Redesigning a minibinder against a DUF2018 protein

The target is a DUF2018 domain-containing protein from an unclassified Sulfurimonas.

Target sequence: MYGIFEDEDDIFMGSPKSKFLEIVYNANRNIAEAELLQMVERIAALELLLEERGVDADELERLLKTLVFEKAAEIDVATKNIYMDTVGKILSQSE

Starting binder: SNISPKELKDAQKIFKKFEKVLKRIKSSKHKSKRNYNLLKELADAIFPDFPELRAQADLSVAKVMDDADDDDDDD

Structure prediction before any mutation:
Amino acid sequence: MYGIFEDEDDIFMGSPKSKFLEIVYNANRNIAEAELLQMVERIAALELLLEERGVDADELERLLKTLVFEKAAEIDVATKNIYMDTVGKILSQSE
Amino acid sequence: SNISPKELKDAQKIFKKFEKVLKRIKSSKHKSKRNYNLLKELADAIFPDFPELRAQADLSVAKVMDDADDDDDDD
């Protein structure tokens, strides 16, 4: 539906999130799945690196809750960089 | 006109990523006008308030599309 009313979902208005999801949804399935699995592996590796530096799972959870609140703008920039990088990997492998 | 220096710096960082990714697509076996346009659409969604960066992105895309059309590597 068009309009400016109670629509809280920014996916419809050409947001970075909506464009990213559109590209992923229309991508080759095997390529999109491989990129998702690589993201899972990357997150696991990051958590292991943090654990090696003395940040265990409970401390990490507390830090992430605080960070999401205090550094929302920085997380938004980092998210957009990841959107760009992920789309690049997908589009460079498309058949 | 209400763009802070930090906001501009952050946008320029993402624009550098866009340029890097554009080159990655250009160097791939899957370069195409469609893929360049999809990347440009993502960039436009990221930089709605930065017309100079969007214009630079247009120029970069036009250049890689020109190379694809006039492929001088056609040996």

All structures and binding outcomes here were computed, not measured.

Trial 1. We begin with His30→Gly + Leu42→Phe + Asp58→Arg, which made predicted binding stronger. On the binder's second helix, Phe42 kept leucine's contacts with the target's Lys19, Tyr83, Met84 and Val87 and added Pro16 and Phe20, plausibly filling this largely hydrophobic patch better. In the binder's loop, Gly30 traded histidine's broader contacts for a backbone hydrogen bond to target Ser92. Arg58 made no lasting contact. All three were carried forward, their shares of the credit unknown.

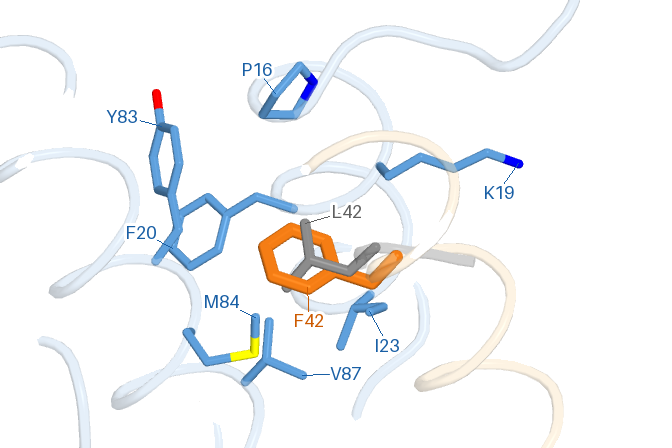
Leu42→Phe among target Pro16, Phe20, Tyr83 and Met84, with the old side chain gray, the new one orange and target residues blue. Dashes in these pictures mark polar contacts in a single prediction; the text follows the consensus of the predictions, so the two can differ.

Trial 2. With Lys6→Arg + Arg24→Met + Lys29→Pro + Arg34→Met, computed binding went down sharply. Arg6 gained a salt bridge to target Glu74, but Met24 exchanged target Lys89 for Gly88, and Pro29 lost the target's Gln93 and Glu95. Proline may also have constrained the loop. Position 34 stayed off the interface.

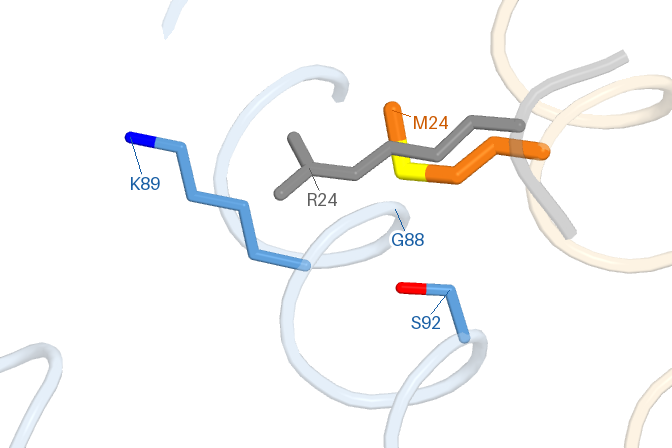
Arg24→Met beside target Gly88, Lys89 and Ser92.

Trial 3. Val21→Arg + Ile25→Val + Phe42→Tyr was strongly disfavored by the calculation, which could not place the binder reliably. Val21 had rested against the target's Met84 and Gly88, and Ile25 against Leu91 and Ser92. A bulky charge at 21 or a hydroxyl at 42 may fit such nonpolar surroundings poorly.

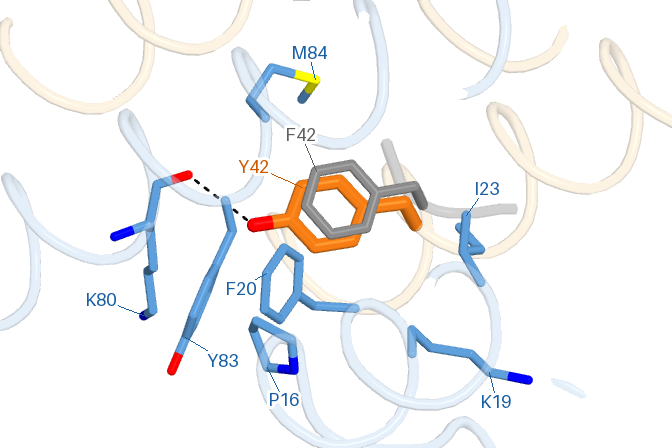
Phe42→Tyr with target Phe20, Ile23, Tyr83 and Met84.

Trial 4. Next came Ile25→Val + Leu38→Phe + Ala45→Lys + Arg54→Lys, and predicted binding was reduced. The shorter Val25 only grazed the target's Leu91 and Ser92. Phe38 added target Ile23 and Asn26, while Lys45 left target Lys19 for Gly14 and Ser15, and Lys54 stayed clear. Looser packing at 25 may have outweighed the additions.

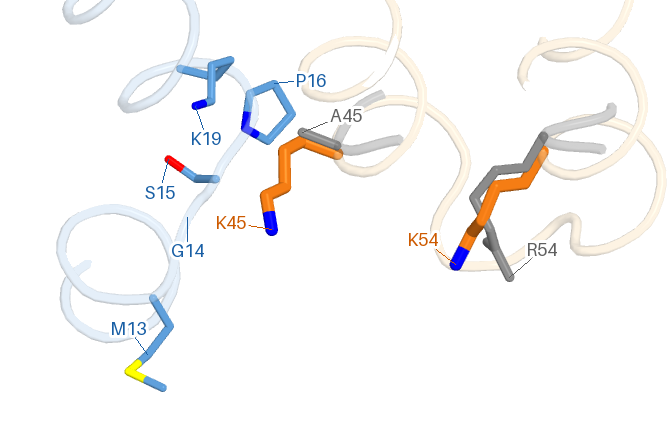
Ala45→Lys + Arg54→Lys near target Met13, Gly14, Ser15 and Pro16.

Trial 5. For Lys6→Gln + Gly30→Ala + Phe42→Leu, the predicted effect was negative. Leu42 let go of the target's Pro16, Phe20 and Tyr83. Ala30 touched target residues 92 to 94 but lacked glycine's backbone hydrogen bond, and Gln6 lost a faint contact with target Glu74. Two changes from trial 1 were undone together, so either could have mattered.

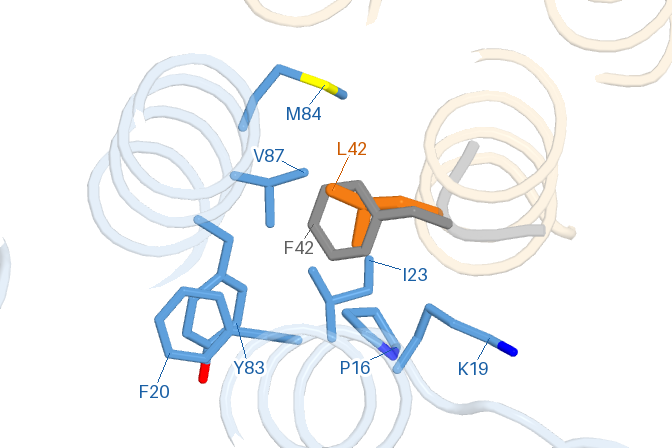
Phe42→Leu facing target Pro16, Phe20, Tyr83 and Val87.

Trial 6. Val21→Thr + Lys29→His + Ala45→Leu gave much weaker predicted binding. Threonine is about valine's size but polar, and it scarcely met the target's Met84 and Gly88. His29 gave up target Gln93 and Glu95. Leu45 added target Gly14 and Ser15, evidently without compensating.

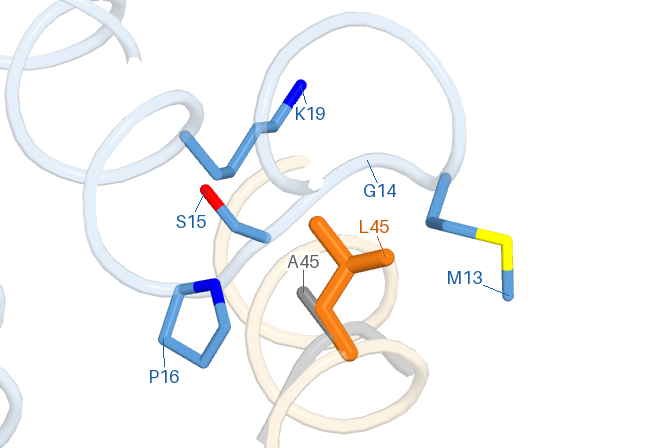
Ala45→Leu alongside target Gly14, Ser15, Pro16 and Lys19.

Trial 7. Computed binding went down with Lys29→Glu + Gly30→Ser + Phe42→Leu + Ala45→Leu. Ser30 hydrogen-bonded to the target backbone at Leu91 and Ser92, and Leu45 again reached further than alanine. However, Leu42 lost target Phe20 and Tyr83, and Glu29 only brushed target Glu95, perhaps because like charges repel.

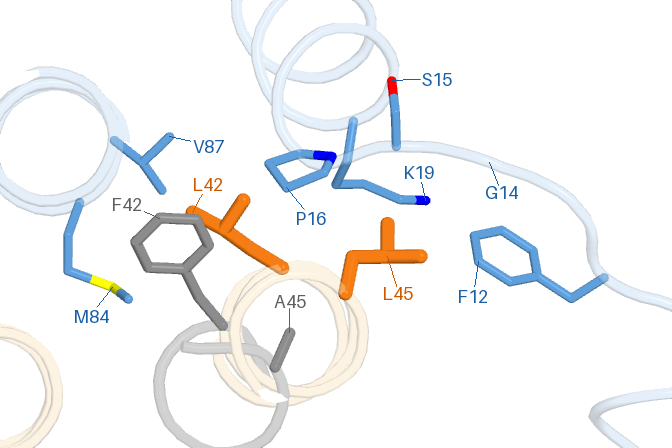
Phe42→Leu + Ala45→Leu with target Pro16, Lys19, Met84 and Val87.

Trial 8. The calculation disfavored Lys6→Glu + Gly30→Ser + Lys31→Asn + Phe42→Leu. Ser30 bonded to the target backbone at Ser92 and Ser94, but its loop neighbors paid: Ser28 lost a hydrogen bond and Lys29 its packing. Leu42 again covered less than phenylalanine had. Neither Glu6 nor Asn31 engaged the target.

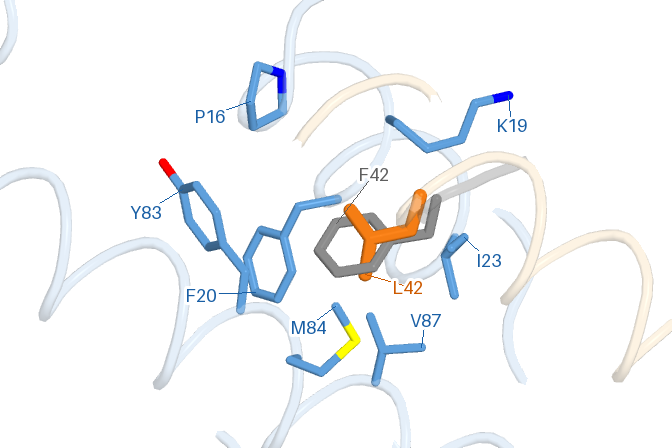
Phe42→Leu opposite target Lys19, Phe20, Met84 and Val87.

Trial 9. Ile14→Val + Ile25→Val + Leu39→Arg greatly reduced predicted binding and left no trustworthy model of the complex. Ile14 had lain against the target's Val77 and Lys80, and Leu39 at the fringe of Met84, Val87 and Leu91. Trimming two isoleucines while putting a charge beside that hydrophobic surface was probably too much.

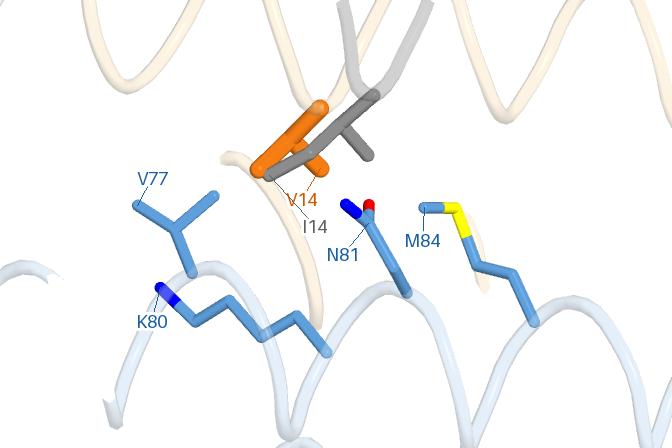
Ile14→Val by target Val77, Lys80, Asn81 and Met84.

Trial 10. After Ile25→Met + Arg34→Lys + Ile46→Lys, predicted binding was far weaker. Met25 kept target Leu91 but lost Ser92, and Lys34 remained out of contact. Lys46 lost target Pro16 and hydrogen-bonded to the backbone of Lys80. A positive charge between that lysine and Met84 may have cost more than the bond returned.

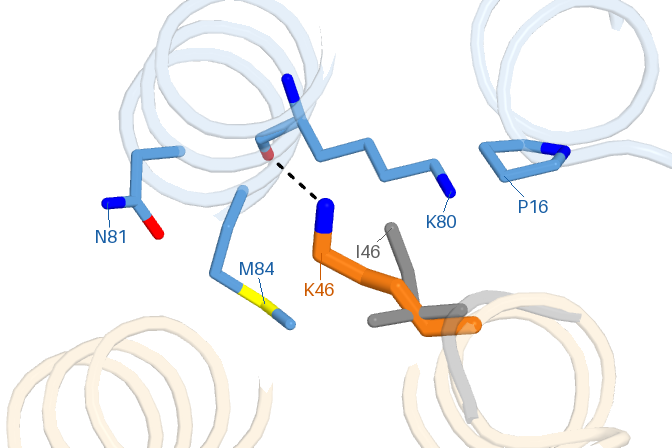
Ile46→Lys near target Pro16, Lys80 and Met84.

Trial 11. The predicted effect of Arg24→Glu + Gly30→His + Ser60→Ala was strongly negative. Glu24 lost target Lys89, despite their opposite charges. His30 touched only target Ser94, and the hydrogen bonds from binder residues 28 and 30 to target Ser92 both vanished. Ala60 lay off the interface. Phe42 was retained here, so its ring alone was not enough.

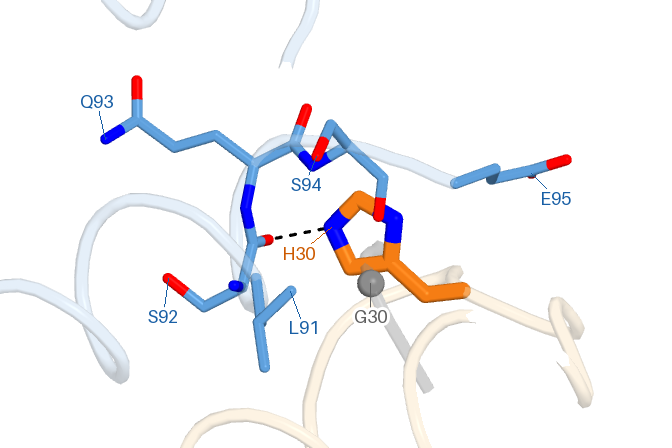
Gly30→His beside target Ser92, Gln93, Ser94 and Glu95.

Trial 12. Arg34→Glu + Phe42→Glu + Asp44→Thr sent computed binding steeply down, with no dependable binding arrangement. Arg34 had made no lasting contact, and Asp44 had only skimmed target Met13. The likeliest cause was therefore Glu42, a carboxylate where an aromatic ring had nestled among hydrophobic groups.

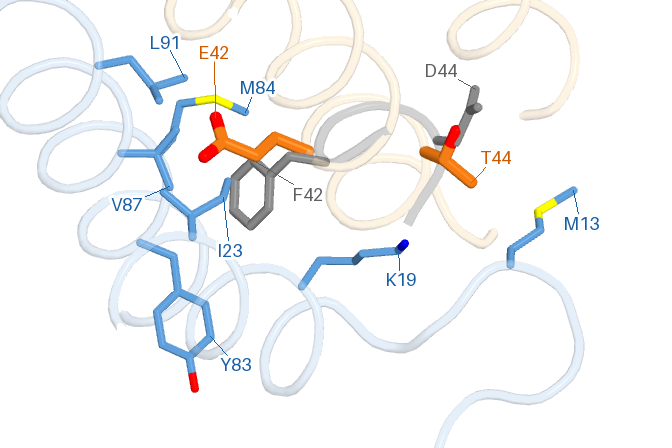
Phe42→Glu + Asp44→Thr, laid onto the earlier design's pose, with target Met13, Tyr83, Met84 and Val87.

Trial 13. With Lys6→Tyr + Ile46→Val + Arg54→Leu, predicted binding was essentially unchanged. Val46 held target Pro16 while releasing Lys80 and Met84, and neither Tyr6 nor Leu54 settled on the target. Recalling trial 10, position 46 seemed to tolerate shrinking better than charging. The trial 1 design remained the best so far.

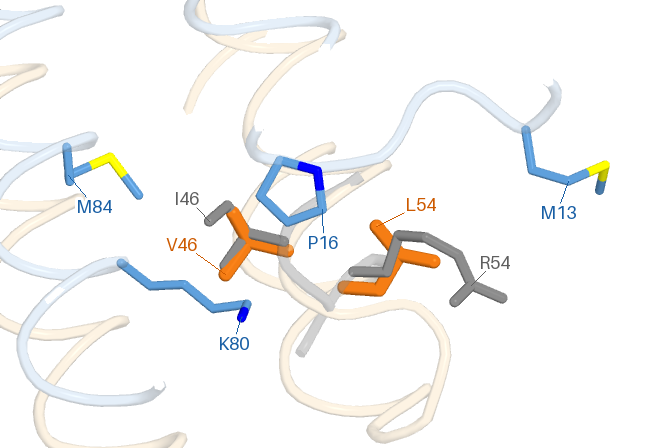
Ile46→Val + Arg54→Leu with target Met13, Pro16, Lys80 and Met84.

Trial 14. Leu38→Lys + Asp44→Leu + Arg54→Gln + Met65→Ile improved predicted binding. Lys38 still lay against target Leu91, presumably through its hydrocarbon stem. Leu44 and Gln54 only grazed target Met13, and Ile65 stayed clear. Binder Glu41 no longer sat close to target Glu22, possibly easing repulsion, but that had also happened in trial 6. The contacts did not really explain the gain. This became the best design so far.

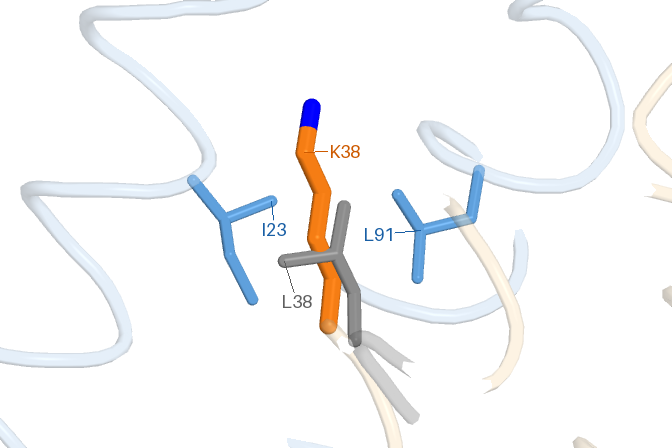
Leu38→Lys next to target Ile23 and Leu91.

Trial 15. On that new background, Val21→Leu + Gly30→Lys + Phe42→Leu was heavily disfavored by the calculation. Leu21 kept the target's Met84 and Gly88, but Leu42 gained Pro16 at the expense of Lys19, Phe20 and Ile23. Lys30 touched only target Gln93, and binder residues 30 and 35 lost hydrogen bonds to target Ser92 and Ser94, suggesting a disturbed loop.

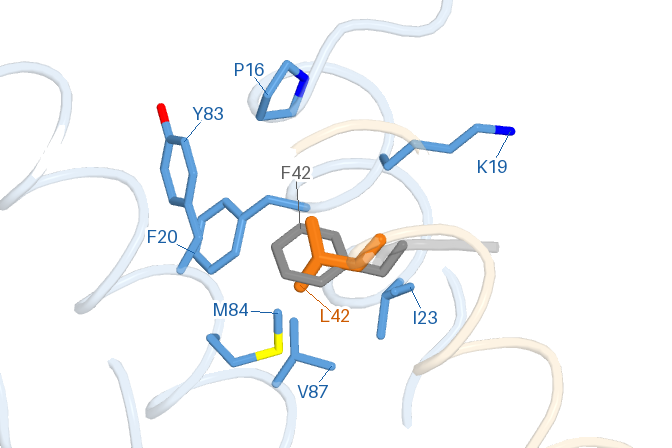
Phe42→Leu amid target Pro16, Lys19, Phe20 and Ile23.

Trial 16. Gly30→Ala + Phe42→Leu + Glu52→Asp + Ser60→Ala made predicted binding weaker. Asp52 and Ala60, on the third helix, did not engage the target. Ala30 again forfeited the backbone bond to target Ser92, and Leu42 picked up target Pro16 but lost Phe20 and Ile23. Every return to Leu42 had accompanied a change at 30, so their costs were never separated.

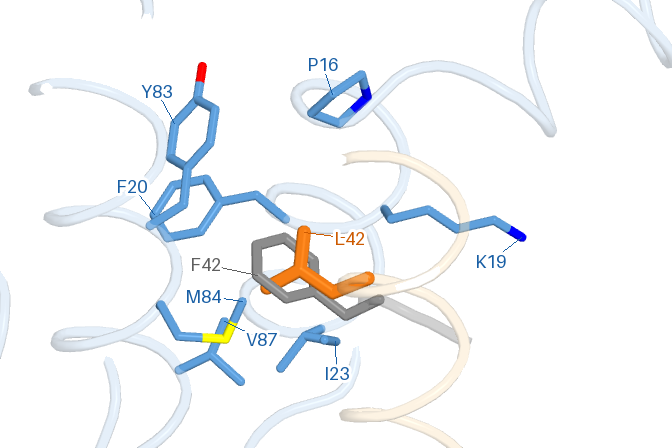
Phe42→Leu with target Phe20, Ile23, Tyr83 and Met84.

The best design overall came from trial 14 and also carried the changes of trial 1. Its predicted binding was stronger than the starting binder's, with a confidently modelled interface.

Final binder: SNISPKELKDAQKIFKKFEKVLKRIKSSKGKSKRNYNKLKEFALAIFPDFPELQAQARLSVAKVIDDADDDDDDD

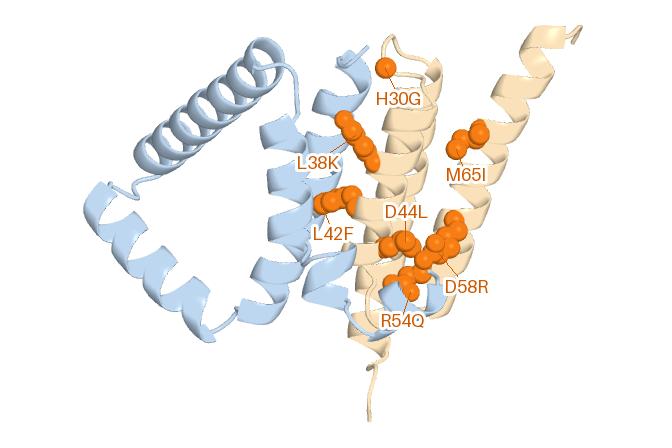
The whole final complex, with the target pale blue, the binder pale orange and side chains that differ from the start as orange spheres.

So what does this target want? Bearing in mind that no change was tested alone, the predictions favor phenylalanine at binder position 42, against the target's Phe20, Ile23, Tyr83, Met84 and Val87. They favor a nonpolar face of Ile14, Phe18, Val21 and Ile25 along the target helix from Val77 to Leu91. At the end of that helix, they favor the binder's Ser28, Gly30 and Asn35 hydrogen-bonding to the target backbone, with Arg24 and Lys29 retained nearby. Binder position 45 did best as alanine, 46 accepted isoleucine or valine, and 38 accommodated lysine.

The predictions argue against polar or charged side chains at binder positions 21, 39, 42 and 46, shortening Ile25, and replacing Gly30. Extra contacts at the rim did not rescue designs that gave up central packing or disturbed the loop.